Student: What is the target, and where does the antibody sit?

Tutor: It is an MmcQ/YjbR family DNA-binding protein from Brevundimonas. The site spans an early helix, neighboring strands and a loop. All structures and binding outcomes here are predictions from computer models, not measurements.

Student: The target sequence is MTKDEVDALIMALPGAEHSTAYGQPCWRIAGKFLTRLRAEDDSLALDVGSIERRDMLVEVDPEVFHITDHYRPYAYALIRIERVDPDWLKAELASRWRKVALAKLRKAHPEMAEAG

The starting antibody Fv is VH: DVQLQESGPSLVKPSQTLSLTCSVTGDVDSIKLVSWIRKFPGNRLEYMGYVDDKDETGYNPSLKSRISITRDTSKNQYYLDLNSVTTEDTATYYCANDRLDYWGQGTLVTVSA VL: DIVLTQSPATLSVTPGNSVSLSCRASQSVIRYLHWYQQKSHESPRLLIKFASTLESGIPSRFSGSGSGTDFTLSINSVETEDFGMYFCQQSLLQPYTFGGGTKLEIK

Computed backbone of the complex, before any changes:
């Protein structure tokens, strides 16, 4: 996927907004951190739910998923946007949205909040 | 609100180190990162680099061998050191926050023999 | 580094008329492009963030558009206080970079 295609997927989420964190571009959901794009390797840093799932993703598909030592204690996978399946990323972003979005936003978008 | 203010010498001789201080007042806890930017004669702006609240830095590669950005958390002060200056380093120097929406007033530094 | 090219370099306008300023990026910055005004002896003032979001306190006659590589700052019905320098700035890739500026001057 290109950077513009990734942006379009993220910006389709209710409450999505462009932002900055620590001198780097990121996206937020109504002010809450969602993901950021790493300049070093064009990877999205995205919380995938658990360290176990992160390790499984990296083991099964290391061409798409990786980590650095910095991320080892966290449930983040680094996702190479040039290699990731768009349908997988769309579903993963929606799953993360359901955990990040505050109750008011989820109530306003019940079809998004229940899909998963 | 947060306020940033630059201070330091207005004249530096070639080959010396230019040293500036950025003092932060007001909502100091809102500042996660301070950037340094300079404006040359002729209205060209250059982003120089930053230091964040974890003491991590990022420097413009054009300056990387000459630049050092540091901070003193007890004083809410951020420091720019630029080594081995030449007349081409004559500029107005600004400090700013991460999003570049709060800027200091700027300080003109002239490098001249 | 991402190079930002602003055009025109100078734009002369009669107050009350509308203008558009261009910024082109050497590669996509998505919407991580921002517009600043700088008047003589002042610090840069953020006008537009993330291509099109008006900064708080900025008059609604200012607007921004574009994404990817081509961006526009528009000023509807220019006022005398609007004359000065205008810069675009990208925040997608460190180091942040600025355009060369457009000088808006009275015709």

Tutor: Numbering is sequential along each chain, and residues without a chain label are the target's. The heavy-chain loops gather around Y22, while the light-chain loops reach from K3, D4 and D7 on the helix to H18, G23 and P25.

Student: What does light-chain Y32->F + L92->W do?

Tutor: It ranks better and becomes the working design. In CDR-L3, leucine touched only P25; tryptophan also reaches K3, W27 and L37. The CDR-L1 phenylalanine keeps H18 and P25 but loses tyrosine's hydrogen bond to the C26 backbone. The broader packing probably outweighs that loss.

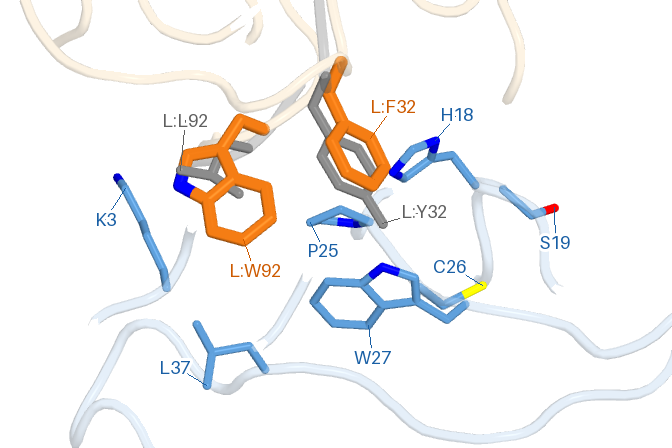
Light-chain Y32->F + L92->W near H18, P25 and W27, with old side chains gray, new ones orange and target residues blue. Throughout, dashed lines are the polar contacts of just the one model drawn; some don't hold up in repeat predictions, and the text doesn't count them.

Student: And heavy-chain L33->R + K54->L?

Tutor: This mutant is predicted to bind far more weakly. Both original residues lay against Y22. Arginine only grazes it, leucine makes no lasting contact, and heavy-chain D52 and D53 let go too, suggesting that the ring's cradle comes apart.

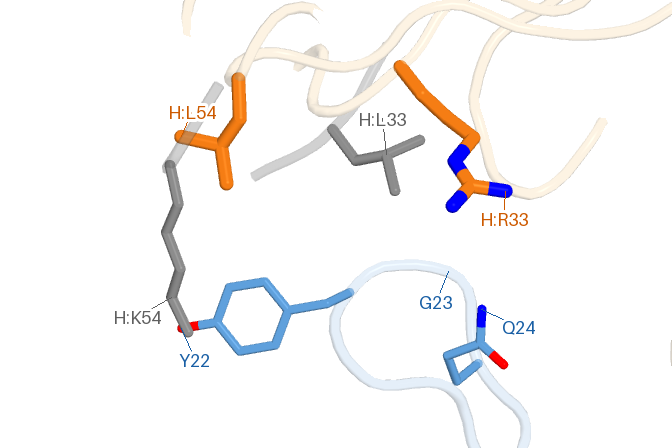
Heavy-chain L33->R + K54->L beside Y22, G23 and Q24.

Student: Heavy-chain D53->E + K54->S + D98->T, with light-chain R31->I?

Tutor: That ranks far worse. The original residues contacted Y22, G23 and H18, but the mutant has no reliable modelled position, so its contacts cannot explain the result.

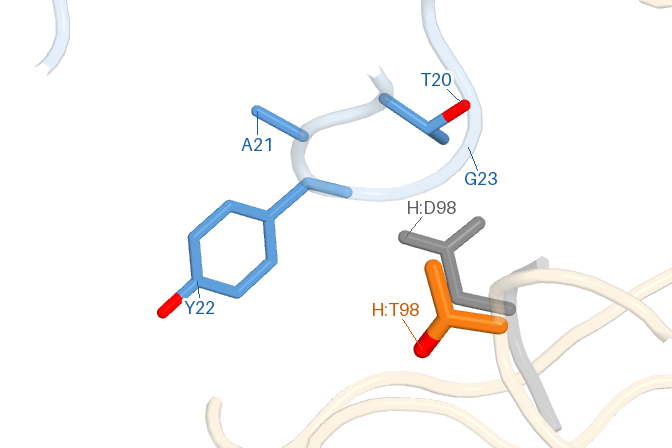
Heavy-chain D98->T near Y22 and G23, overlaid on the earlier design's pose.

Student: How about heavy-chain K32->Q + D101->E, with light-chain S52->N + L93->G?

Tutor: The mutant is predicted to bind better, and all four substitutions carry forward. The contacts don't say why: these positions hardly touch the target before or after, and heavy-chain D98 even loses its hydrogen bond to Y22's backbone.

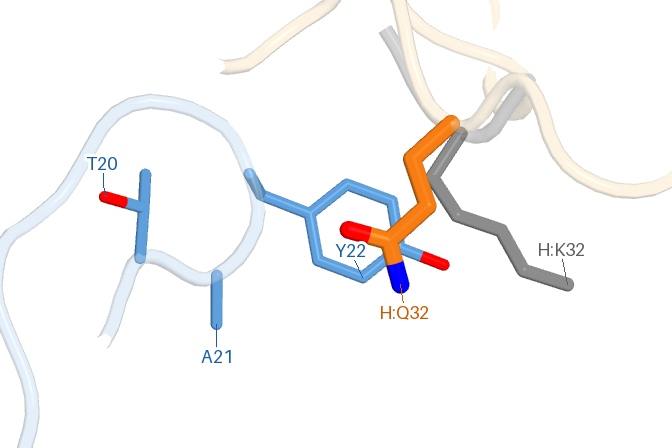
Heavy-chain K32->Q near T20 and Y22.

Student: Heavy-chain D52->G with light-chain Y96->F?

Tutor: The pair is computed to be strongly unfavorable. Glycine gives up aspartate's packing on Y22, and phenylalanine lacks the hydroxyl that bonded to G23's backbone. Heavy-chain D53 and light-chain Q94 also lose their hydrogen bonds to this loop.

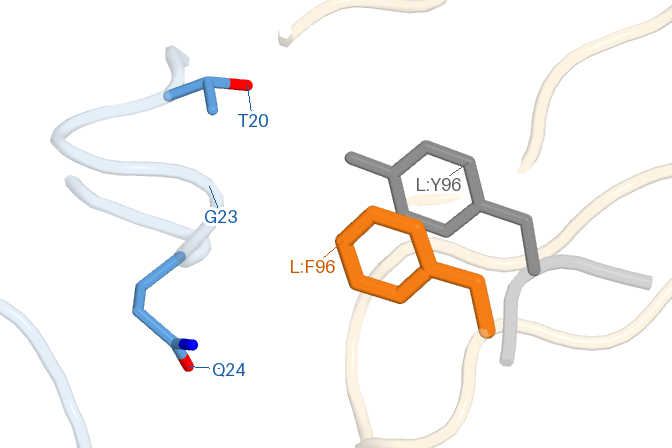
Light-chain Y96->F near T20, G23 and Q24.

Student: What about light-chain I30->T + S91->N?

Tutor: It ranks far worse. In CDR-L1, isoleucine packed against K3, D7 and W27, whereas the smaller, more polar threonine keeps only D7. Asparagine adds a hydrogen bond to T20, apparently too little compensation.

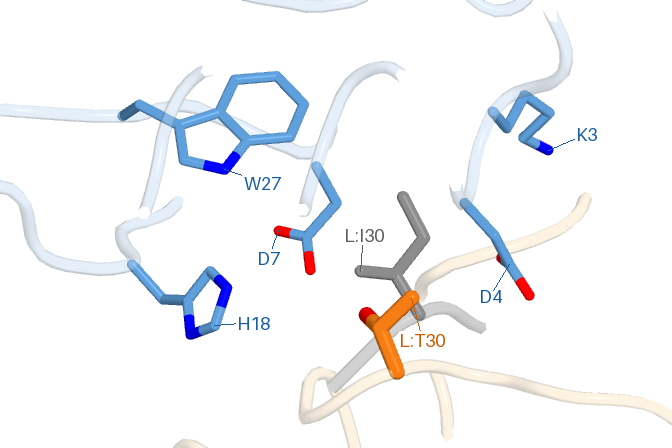
Light-chain I30->T near K3, D7 and W27.

Student: Light-chain R31->P + W92->E?

Tutor: Predicted binding is much weaker, and no dependable pose emerges. Arginine lay against H18 and tryptophan covered the patch around W27. Proline may distort the loop, and glutamate seems ill suited to that nonpolar surface, but neither is tested alone.

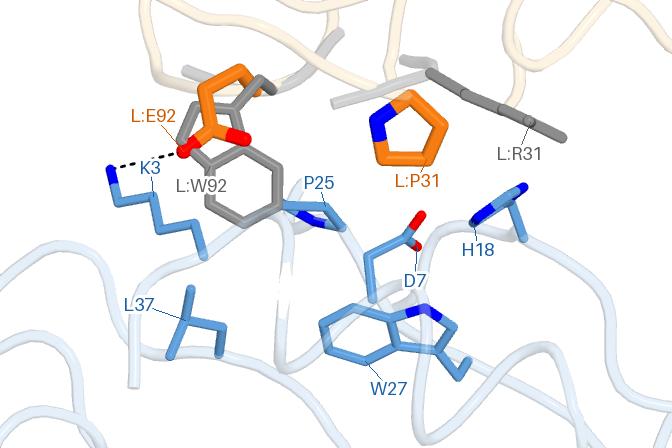
Light-chain R31->P + W92->E near H18, P25 and W27.

Student: Heavy-chain R99->T with light-chain S28->Y?

Tutor: This ranks far below the working design. In CDR-H3, threonine loses arginine's hydrogen bonds to S19 and T20. Tyrosine keeps serine's bond to D4 but replaces a backbone bond to K3 with packing, and light-chain W92 slips off W27.

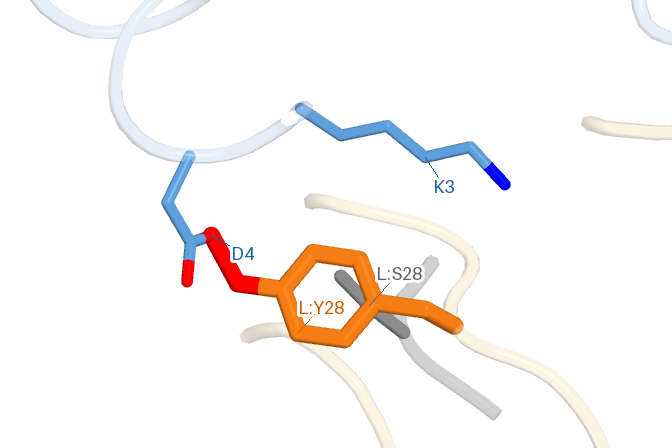
Light-chain S28->Y beside K3 and D4.

Student: And heavy-chain L33->D + D52->S?

Tutor: The mutant is predicted to bind worse. Both positions still touch Y22, but heavy-chain D53 loses its hydrogen bond to it. Aspartate is probably a poorer neighbor for the ring than leucine.

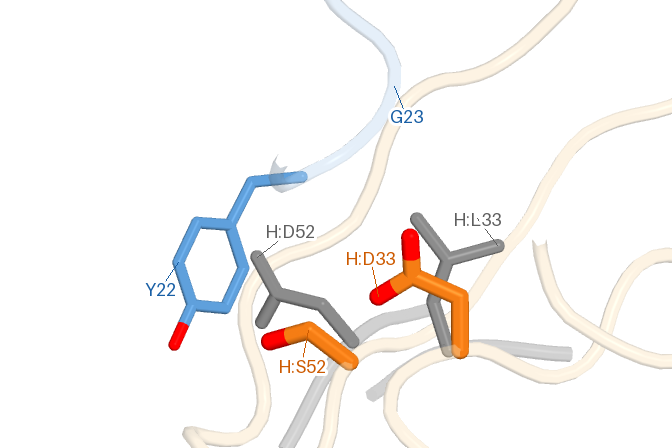
Heavy-chain L33->D + D52->S beside Y22 and G23.

Student: Heavy-chain Q32->K + G58->F, with light-chain I30->T + W92->L?

Tutor: It ranks far worse. Both light-chain positions lose W27, and leucine retreats to P25 alone. Lysine now packs on Y22, while phenylalanine stays clear of the target. The reduced nonpolar coverage is a plausible cause.

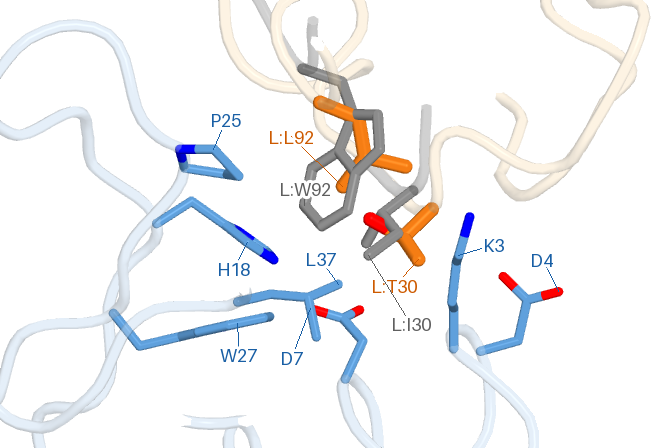
Light-chain I30->T + W92->L near K3, P25, W27 and L37.

Student: Heavy-chain R99->G with light-chain I30->S?

Tutor: That is computed to be very unfavorable. Glycine cannot reproduce arginine's bonds to S19 and T20. Serine trades isoleucine's packing for a hydrogen bond to D7, and light-chain S28 loses its backbone bond to K3.

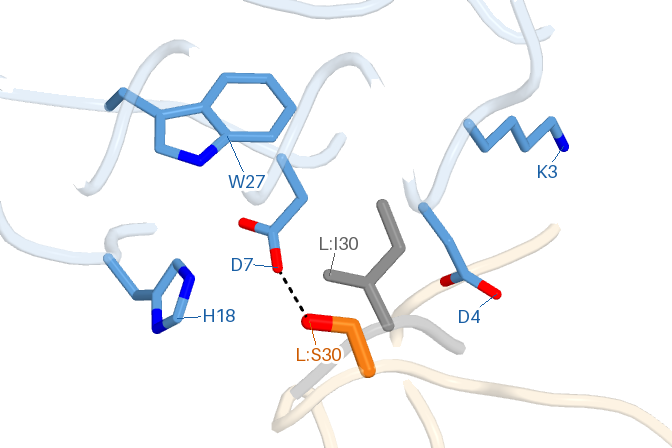
Light-chain I30->S near K3, D7 and W27.

Student: Heavy-chain R99->E with light-chain Y96->W?

Tutor: This mutant is predicted to bind more tightly and becomes the working design. Arginine sat near the target's R28, also positive. Glutamate removes that likely repulsion and, though losing S19, packs on T20 and bonds to its side chain and backbone. Tryptophan gives up the bond to G23 but packs on both G23 and T20. Either substitution could be responsible.

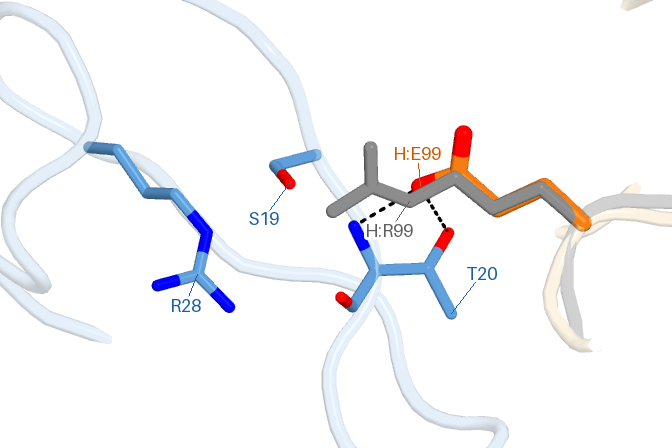
Heavy-chain R99->E near S19, T20 and R28.

Student: What of heavy-chain Q32->E + L33->I?

Tutor: It ranks about the same, so the working design stays. By now the glutamine packs on Y22 and bonds to its backbone, and glutamate does likewise. Isoleucine packs as leucine did. Similar shapes seem tolerated, although heavy-chain D53 loses its bond to Y22.

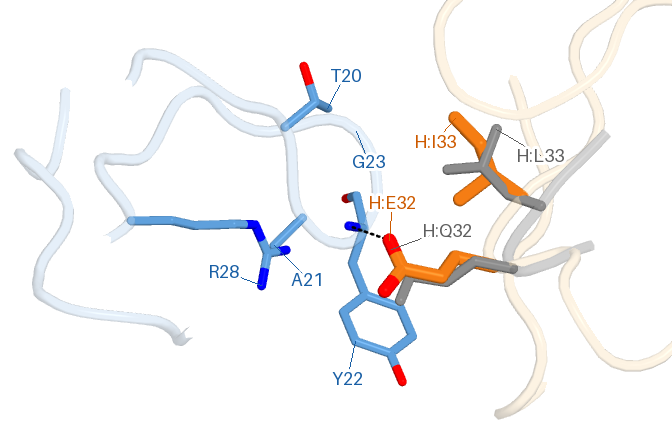
Heavy-chain Q32->E + L33->I near T20, Y22 and R28.

Student: Heavy-chain Y50->N with light-chain F50->L?

Tutor: The prediction is for much weaker binding. Asparagine loses tyrosine's faint contact with Y22 and Q24, and in CDR-L2, leucine keeps S19 but loses H18. The antibody shifts, gaining a salt bridge from heavy-chain E56 to R38 while loosening heavy-chain E99's hold on T20.

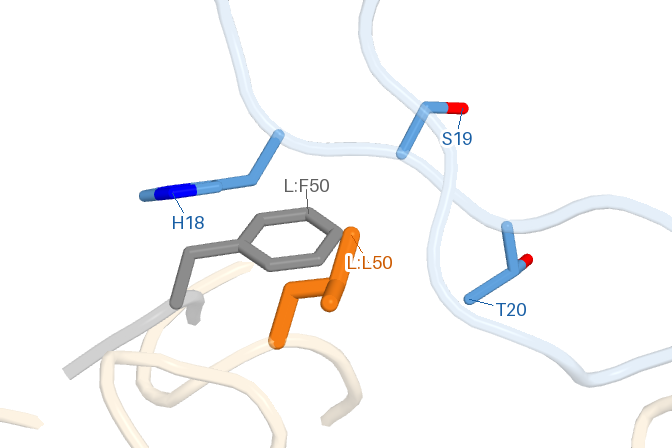
Light-chain F50->L beside H18, S19 and T20.

Student: Light-chain S28->W + F50->W?

Tutor: It ranks far worse. The first tryptophan keeps the bond to D4 and packs against the helix, but that position and light-chain Q27 both lose hydrogen bonds to K3. The second keeps H18 and S19. As with tyrosine earlier, bulk may disturb the fit against K3.

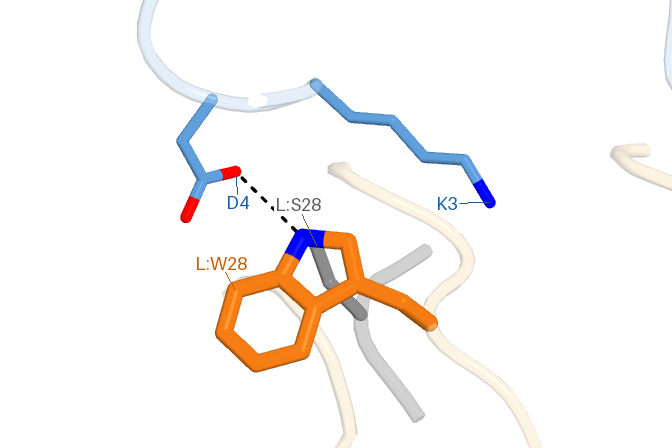
Light-chain S28->W beside K3 and D4.

Student: Heavy-chain Y50->Q, with light-chain F32->H + F50->V + S91->N?

Tutor: Together they are predicted to bind far worse. Histidine loses H18, valine loses S19, and glutamine only brushes the target. Asparagine bonds to G23's backbone, but the antibody shifts and sheds contacts with Y22 and T20. The replaced rings may help set its orientation.

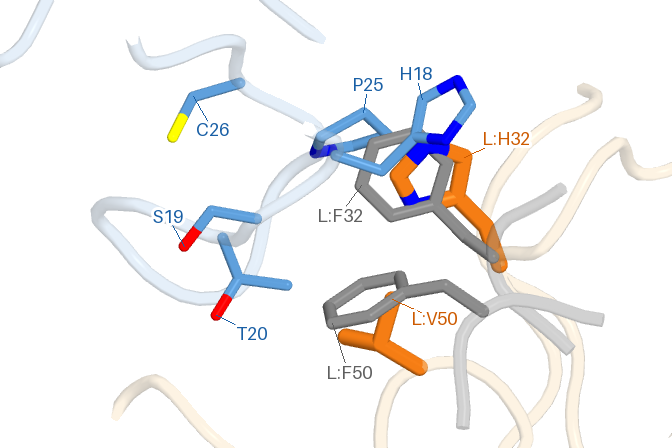
Light-chain F32->H + F50->V near H18, S19 and P25.

Student: And heavy-chain Q32->W with light-chain Q94->H?

Tutor: That ranks worse. The glutamines bonded to the backbone at Y22 and G23, respectively, and neither ring replaces those bonds. A flexible amide probably reaches this loop more easily.

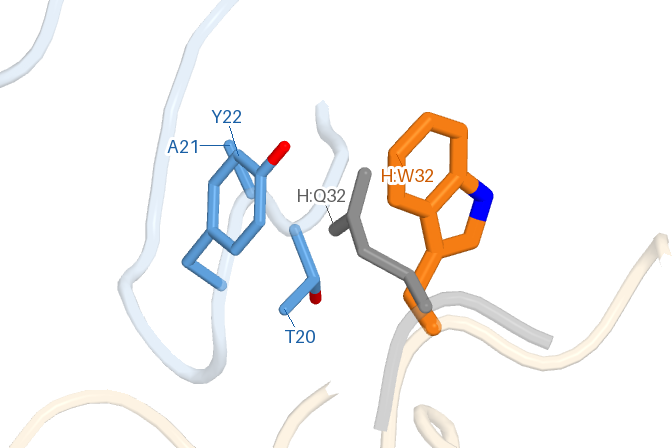
Heavy-chain Q32->W near T20, A21 and Y22.

Student: Which design is best overall?

Tutor: The one combining heavy-chain K32->Q + R99->E + D101->E with light-chain Y32->F + S52->N + L92->W + L93->G + Y96->W. It ranks far better than the start, and its interface is predicted with confidence.

Its sequence is VH: DVQLQESGPSLVKPSQTLSLTCSVTGDVDSIQLVSWIRKFPGNRLEYMGYVDDKDETGYNPSLKSRISITRDTSKNQYYLDLNSVTTEDTATYYCANDELEYWGQGTLVTVSA VL: DIVLTQSPATLSVTPGNSVSLSCRASQSVIRFLHWYQQKSHESPRLLIKFANTLESGIPSRFSGSGSGTDFTLSINSVETEDFGMYFCQQSWGQPWTFGGGTKLEIK

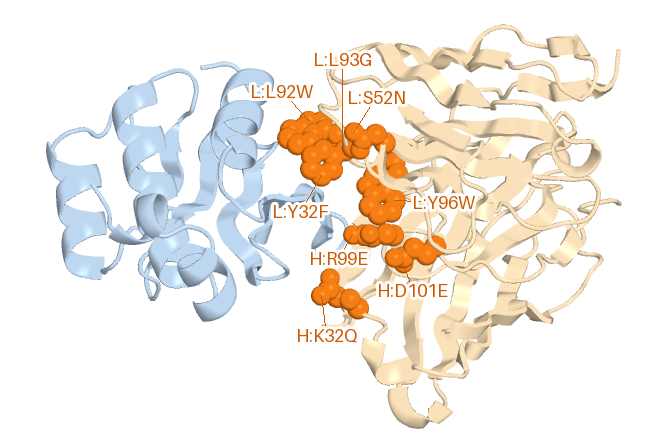
The final complex, with the target pale blue, the binder pale orange and side chains that differ from the start as orange spheres.

Student: So what does this target want?

Tutor: Substitutions came in groups, so individual preferences are inferences. The predictions favor broad nonpolar coverage: light-chain W92 over P25, W27 and L37, light-chain I30 against the helix, and light-chain F32 and F50 at H18. Around Y22, they favor leucine or isoleucine at heavy-chain 33, glutamine or glutamate at heavy-chain 32, and keeping heavy-chain D52, D53 and K54. T20 suits heavy-chain E99 paired with light-chain W96, while light-chain S28 and Q94 supply hydrogen bonds to the helix and G23.

They disfavor bulk at light-chain 28, small polar residues at light-chain 30, charge at heavy-chain 33, and giving up the aromatic packing for an extra hydrogen bond.